# Tuning a minibinder against a perlecan laminin G-like domain

The target is a laminin G-like domain of mouse basement membrane-specific heparan sulfate proteoglycan core protein (perlecan): TTPSMSGAGSYLALPALTNTHHELRLDVEFKPLEPNGILLFSGGKSGPVEDFVSLAMVGGHLEFRYELGSGLAVLRSHEPLALGRWHRVSAERLNKDGSLRVDGGRPVLRSSPGKSQGLNLHTLLYLGGVEPSVQLSPATNMSAHFHGCVGEVSVNGKRLDLTYSFLGSQGVGQCYDSSPC

The starting binder has 65 residues: GNLDDDVPGVKFSFYLKTQLRAGEITPDEAKEFEEARKKNPEISDATRIAIVQKMIEKRKAAAAQ

In silico complex, binder last:
């Protein structure tokens, strides 16, 4: 079964990411029903420049963003993603350098500016939105919660357990259609 | 985006890793591309990435016929 996110204050909270300082690889299957919505987020400690990582639908495109302390990296998909269809995104970061690939297509490659190279995250890993006590960084460029289905999610090659390992949730149902084979 | 790097080869090596994980190149090809970089260190990472990316796109176009 796969989580269905309502988009109305919905979120799924998972254990905090570890070992992200130098490298992070995110693989996410999802079916968006709206062109705008935060798909994945984790943030750092409060401060003037707060580290974070995010995946979001923004104006129909998928955006991978991260802040390492010296300026924002923004990787935006070449094409808008069809709504109501399953997609697979692969977002990777090694130090400053990032890569975003949607549906096996040509990657987008960008680097964050400045000299900072480490990603320091402290919040839980959020899918589809954040709980009320967590402020989404304005630098994510998305405040709407995700409306749609979330399929398989892997971090650094390890598949996450979205059914039995979540630490909190709101507005989460189940999607009964699976990704096409 | 800006693919220029203070350390030559780092951005190219990252690119190759992503393409290897995606199955777009083989381990032997990744090794060959890294060895070619060592032999011609004057070529920028951005140029090397563009060359390999064009090869991959040609390969995909041929497979789609």
């Amino acid at each position: 079964t796969t989580p269905s996110m309502s988009g109305a204050g919905s979120y799924l909270a998972l254990p905090a990411l570890t070992n992200t300082h130098h490298e992070l690889r995110l693989d996410v299957e999802f079916k968006p029903l709206e062109p705008n919505g935060i798909l994945l987020f984790s943030g750092g400690k409060s401060g003037p420049v707060e580290d974070f990582v995010s995946l979001a639908m923004v104006g129909g495109h998928l955006e991978f963003r991260y802040e390492l302390g010296s300026g924002l990296a923004v990787l935006r998909s070449h094409e808008p993603l069809a709504l109501g269809r399953w997609h697979r995104v692969s977002a990777e970061r090694l130090n400053k350098d990032g890569s975003l690939r949607v549906d096996g297509g040509r990657p987008v490659l960008r680097s964050s500016p400045g000299k900072s190279q480490g990603l320091n995250l402290h919040t839980l890993l959020y899918l589809g939105g954040v709980e009320p006590s967590v402020q989404l960084s304005p630098a994510t460029n998305m405040s709407a919660h995700f409306h749609g289905c979330v399929g398989e999610v892997s971090v650094n090659g390890k598949r996450l357990d979205l059914t039995y390992s979540f630490l909190g949730s709101q507005g989460v149902g189940q999607c009964y259609d699976s990704s096409p084979c | 985006g800006n693919l220029d790097d203070d350390v030559p080869g780092v951005k190219f090596s990252f690119y190759l890793k992503t393409q290897l994980r995606a199955g777009e190149i083989t381990p032997d090809e990744a090794k060959e591309f890294e060895e070619a970089r060592k032999k011609n260190p004057e070529i920028s990472d951005a140029t090397r990435i563009a060359i390999v990316q064009k090869m991959i796109e040609k390969r995909k176009a041929a497979a789609a016929q």

The site spans target strands carrying acidic E92 and D97, basic R25 and R101, and nonpolar L94 and L109, beside loop residues G104, R106 and P107. All structures and binding effects here are model predictions, not laboratory measurements. Each step changes the parent, the best design so far.

## 1. K17L and E57L

Q: Binder K17 and E57 form salt bridges with target E23 and R106. What if both become leucine?

A: The predicted effect is negative, and the parent stays. The variant finds no reliable binding position. Losing two charge pairs may be why, though neither change is tested alone.

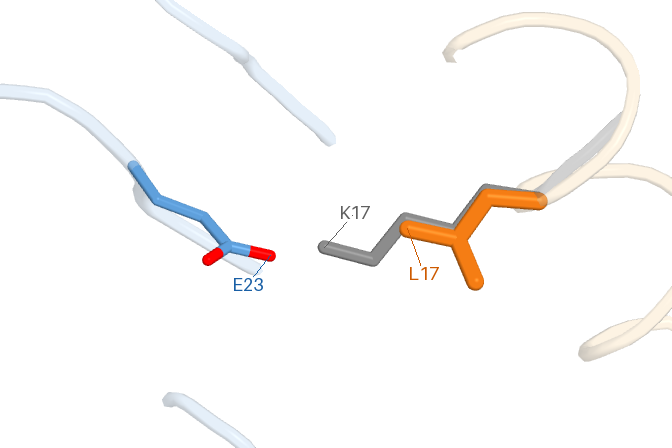
K17L overlaid on the parent's pose near target E23, with the old side chain gray, the new one orange and target residues blue. Dashes in these pictures mark polar contacts in a single prediction; the description keeps to bonds found in a majority of the models.

## 2. K11E and F14Y

Q: Binder K11, in a loop, pairs with target D97 and hydrogen-bonds to S111. F14, in helix 1, rests against target E92, L94 and D97 through S99. How do glutamate and tyrosine fare in their places?

A: The pair is expected to hurt and is dropped. Its placement is uncertain. Glutamate might repel D97, or the added hydroxyl might crowd a snug spot.

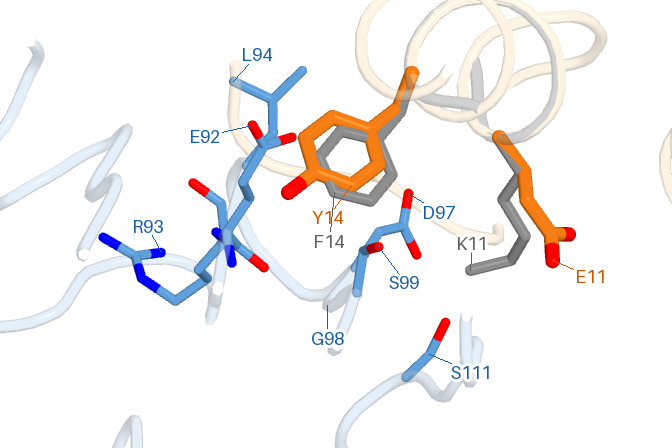
K11E and F14Y overlaid on the parent's pose, with target E92, L94, D97, S99 and S111.

## 3. R21Y

Q: Binder R21 bridges to target E23 and E92 while lying against the like-charged R25. What does tyrosine do here?

A: It is predicted to be harmful, so R21 stays. No dependable pose emerges, suggesting that the salt bridges outweigh any repulsion from R25.

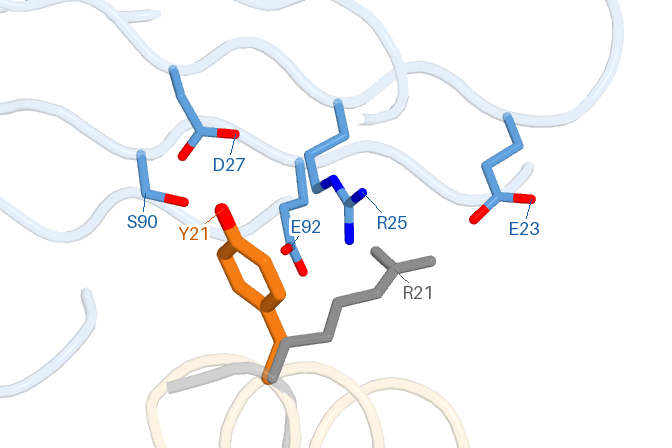
R21Y overlaid on the parent's pose among target E23, R25 and E92.

## 4. Q19E

Q: Binder Q19, in helix 1, hydrogen-bonds to target R101. What follows from making it glutamate?

A: The predicted effect is strongly positive, and this variant becomes the parent. E19 forms a salt bridge with R101, although binder T18 loosens from target E92. Glutamate probably succeeds by keeping glutamine's reach while adding a complementary charge.

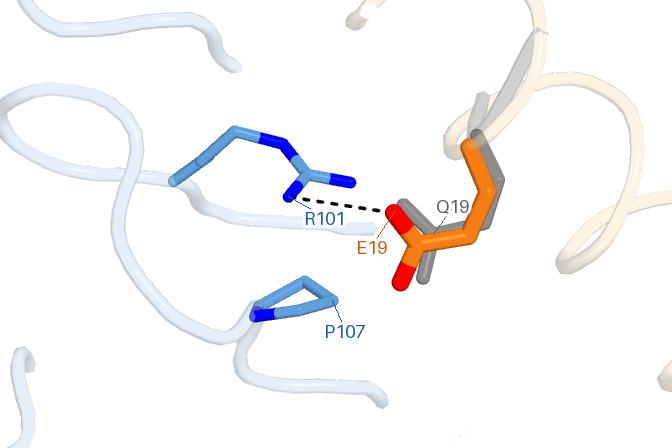
Q19E with target R101 and P107.

## 5. D6E and T18I

Q: Binder D6, in the opening loop, has no lasting target contact, and T18 only grazes target E92, S99 and R101. What do glutamate at 6 and isoleucine at 18 bring?

A: Together they are predicted to be helpful, and both carry forward. I18 packs against E92 and S99, while E6 remains unengaged. The binder shifts, settling its V10 onto target D97, L109 and R110 and giving up the K11–D97 and E57–R106 salt bridges. Better nonpolar packing is a plausible cause, but neither change is isolated.

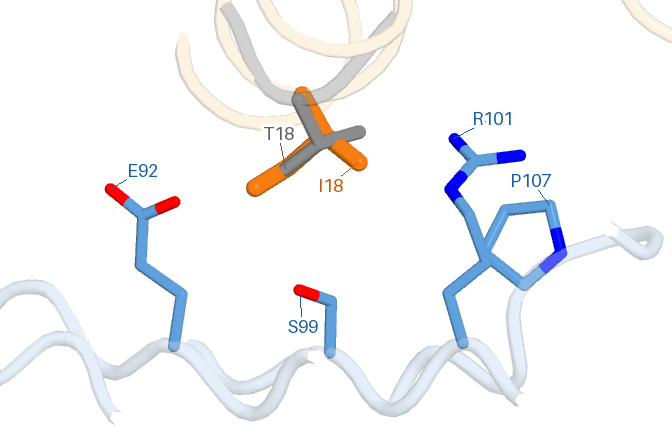
T18I with target E92, S99, R101 and P107.

## 6. I18L and E19I

Q: Binder I18 lies against target E92 and S99, and E19 pairs with R101. What happens with leucine at 18 and isoleucine at 19?

A: The combination is expected to hurt, and the parent stands. L18 keeps the same partners, but I19 hardly reaches R101. Binder E24 pairs with that arginine instead, apparently without making up the loss.

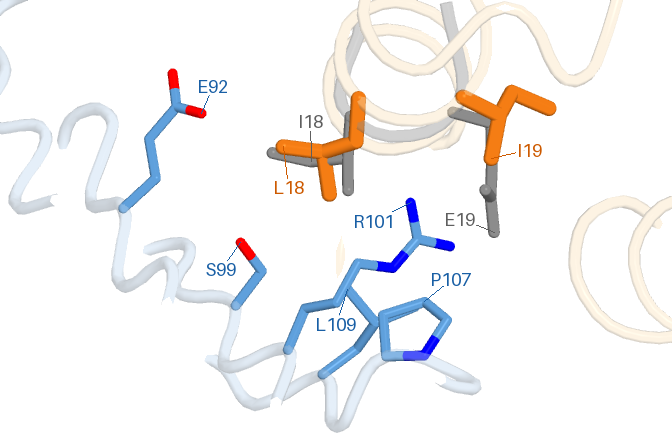
I18L and E19I with target E92, S99, R101 and L109.

## 7. P8K and E57D

Q: Binder P8, in the loop, brushes target S111, and E57, in helix 3, now just brushes R106. Do lysine at 8 and aspartate at 57 matter?

A: They are predicted to be harmless, but without a clear gain they are not kept. Both remain marginal, which may explain the tolerance. New contacts elsewhere, including binder K17 with target E92, bring no net benefit.

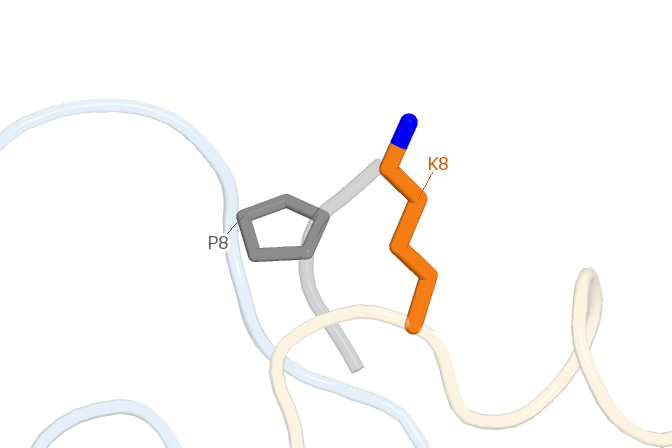
P8K with the parent overlaid on the new pose and no target residue close enough to draw.

## 8. K17E

Q: Binder K17 now makes only glancing contact with target L94. What if its charge is reversed?

A: The predicted effect is strongly negative, so lysine stays. E17 finds no stable partner, the pose moves, and binder V10 loses its packing. Repulsion from the target's acidic E23 and E92 is a likely reason: charge can act without direct contact.

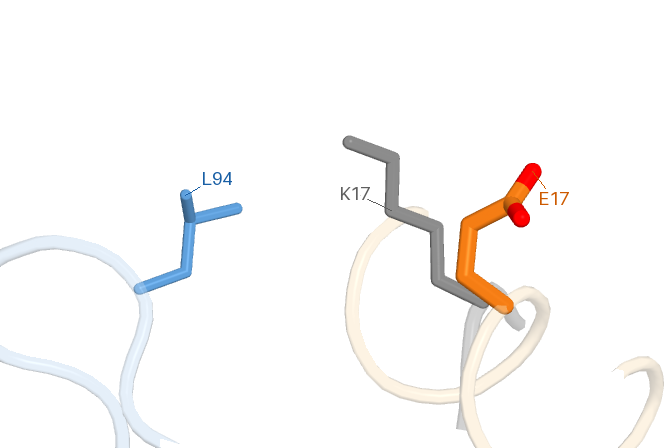
K17E with target L94.

## 9. E24N

Q: Binder E24, in the loop after helix 1, skims target R101 and G104. How does uncharged asparagine compare?

A: The predicted effect is neutral, leaving the parent in place. N24 still skims R101, and binder K60 now sits near that like charge. With E19 already paired to R101, a second acid seems dispensable.

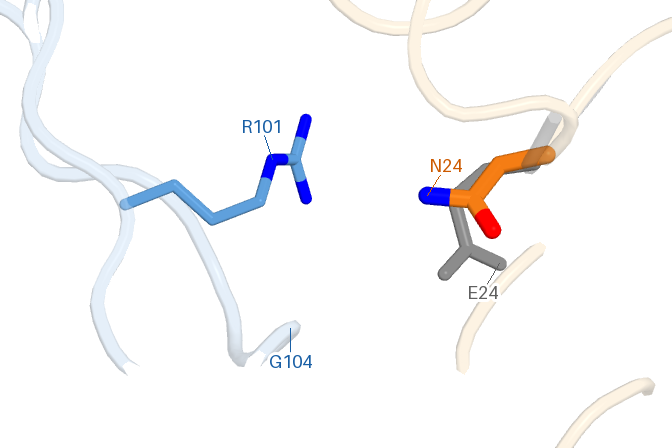
E24N with target R101 and G104.

## 10. V10Y and I18S

Q: Binder V10 nestles against target D97, L109 and R110, and I18 against E92 and S99. What comes of tyrosine at 10 and serine at 18?

A: This pair is expected to hurt badly and is discarded. The model cannot place the binder with confidence. Tyrosine may be too bulky or serine too small, and their effects cannot be separated.

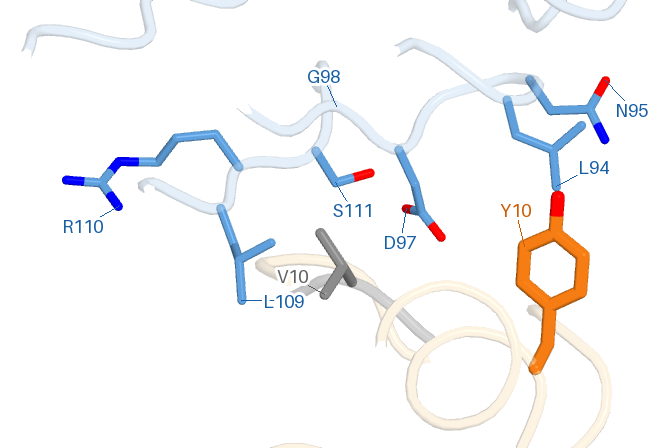
V10Y overlaid on the parent's pose, with target D97, L109 and R110.

## 11. K11S and I18T

Q: Binder K11 makes a backbone hydrogen bond with target D97, while I18 contacts E92 and S99. What if they become serine and threonine?

A: The pair is predicted to be harmless, and the parent is retained. S11 keeps the backbone bond and adds another hydrogen bond to D97, while T18 makes only light contact. A gain may offset a loss, or isoleucine may matter less than step 5 suggests.

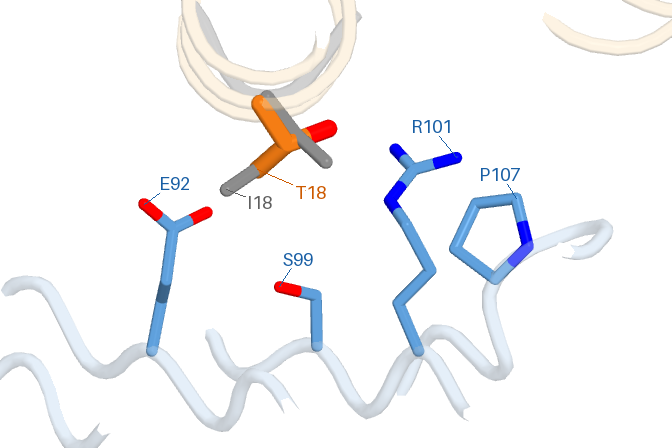
I18T with target E92, S99, R101 and P107.

## 12. Y15F and E24N

Q: Binder Y15, in helix 1, leans on target L109, and E24 skims R101 and G104. What does removing the tyrosine's hydroxyl do alongside E24N?

A: Little change is predicted, and neither is adopted. F15 still leans on L109, and N24 behaves as before. The ring, rather than its hydroxyl, appears to supply the contact.

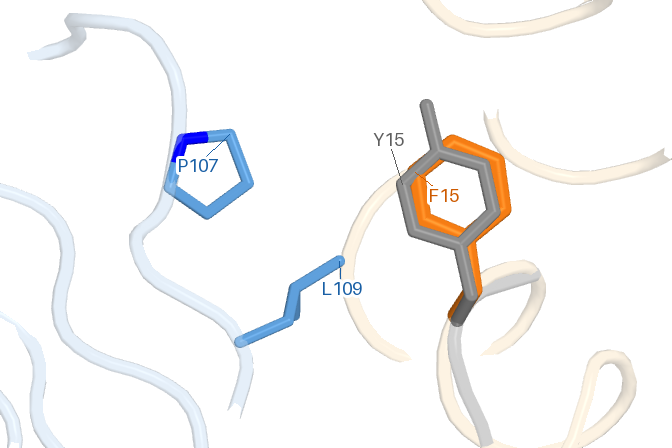
Y15F with target P107 and L109.

## 13. R21Y

Q: In the current parent, binder R21 pairs with target E92 and lies against R25. How does tyrosine fare in this setting?

A: It is predicted to be very harmful, and R21 remains. Y21 touches and hydrogen-bonds to R25, but the E92 bridge is gone. The binder shifts, gaining contacts with target L109 and P107 while V10 loses its hold. Both tyrosine results suggest that the bridge helps position helix 1.

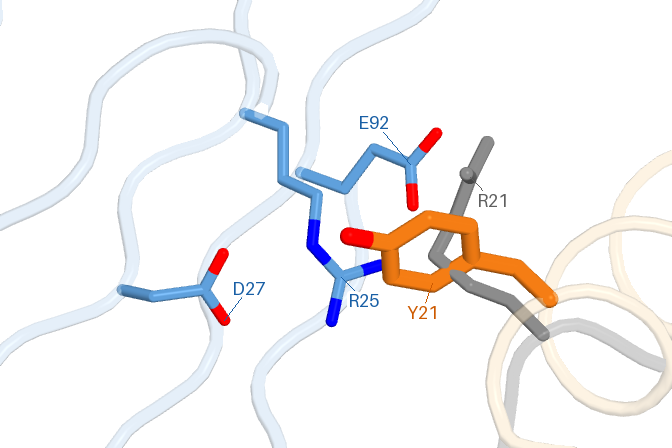
R21Y with target R25, D27 and E92.

## 14. E19L

Q: Binder E19 forms a salt bridge with target R101. What does leucine alone do here?

A: The change is expected to hurt, so E19 stays. L19 scarcely meets R101. Binder E24 pairs with R101, and Q53 and E57 engage target R106, yet these do not compensate. This supports the inference that position 19 is the better place for the acid.

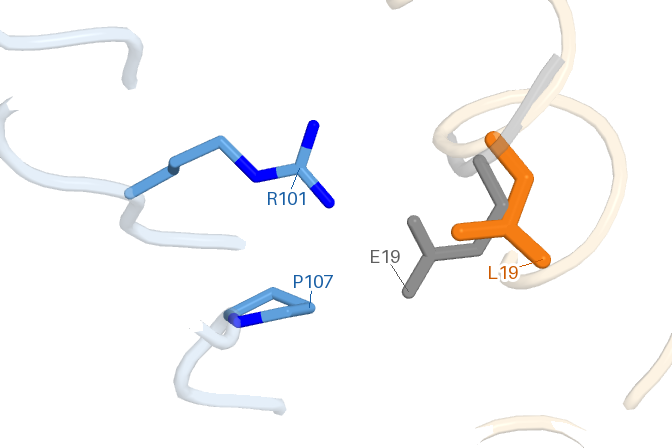
E19L with target R101 and P107.

## 15. P8K and F33H

Q: Binder P8 grazes target S111, and F33, in helix 2, has no persistent target contact. What do lysine at 8 and histidine at 33 do?

A: Their predicted effect is neutral, so the parent stays. K8 remains peripheral and H33 unengaged, which probably explains it. Added contacts of binder V7 with target L109 and V10 with S111 yield no clear advantage.

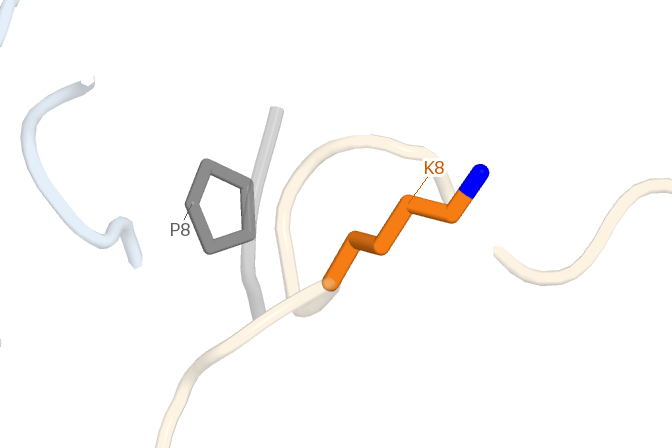
P8K with the parent overlaid on the new pose and no target residue near enough to show.

## What this target wants

The best design comes from step 5 and carries D6E, T18I and Q19E. It is predicted to bind far better than the start, with a confidently modelled interface.

Its sequence is: GNLDDEVPGVKFSFYLKIELRAGEITPDEAKEFEEARKKNPEISDATRIAIVQKMIEKRKAAAAQ

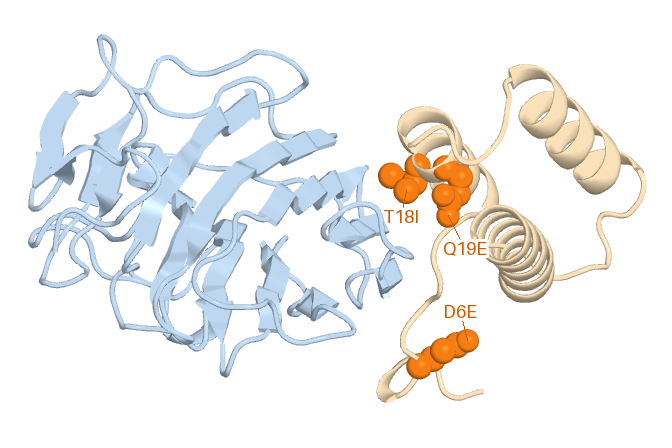
The final complex, with the target pale blue, the binder pale orange and side chains that differ from the start as orange spheres.

The predictions favor complementary charges along binder helix 1: glutamate at 19 for target R101, arginine at 21 for target E92, and lysine rather than glutamate at 17.

They also favor keeping the packing around those charges. Binder F14 covers target L94 and D97 through S99, an aromatic ring at 15 meets L109, and compact V10 sits against D97, L109 and R110. Isoleucine suits position 18, though threonine is tolerated alongside S11. Hydrogen bonds from binder 11 to target D97 and from K60 to the G104 backbone complete the interface, while positions 8, 24, 33 and 57 accept the changes tried in this pose.

The predictions argue against a nonpolar residue at 19, tyrosine at 21, an acid at 17, and combining a bulky residue at 10 with a small one at 18.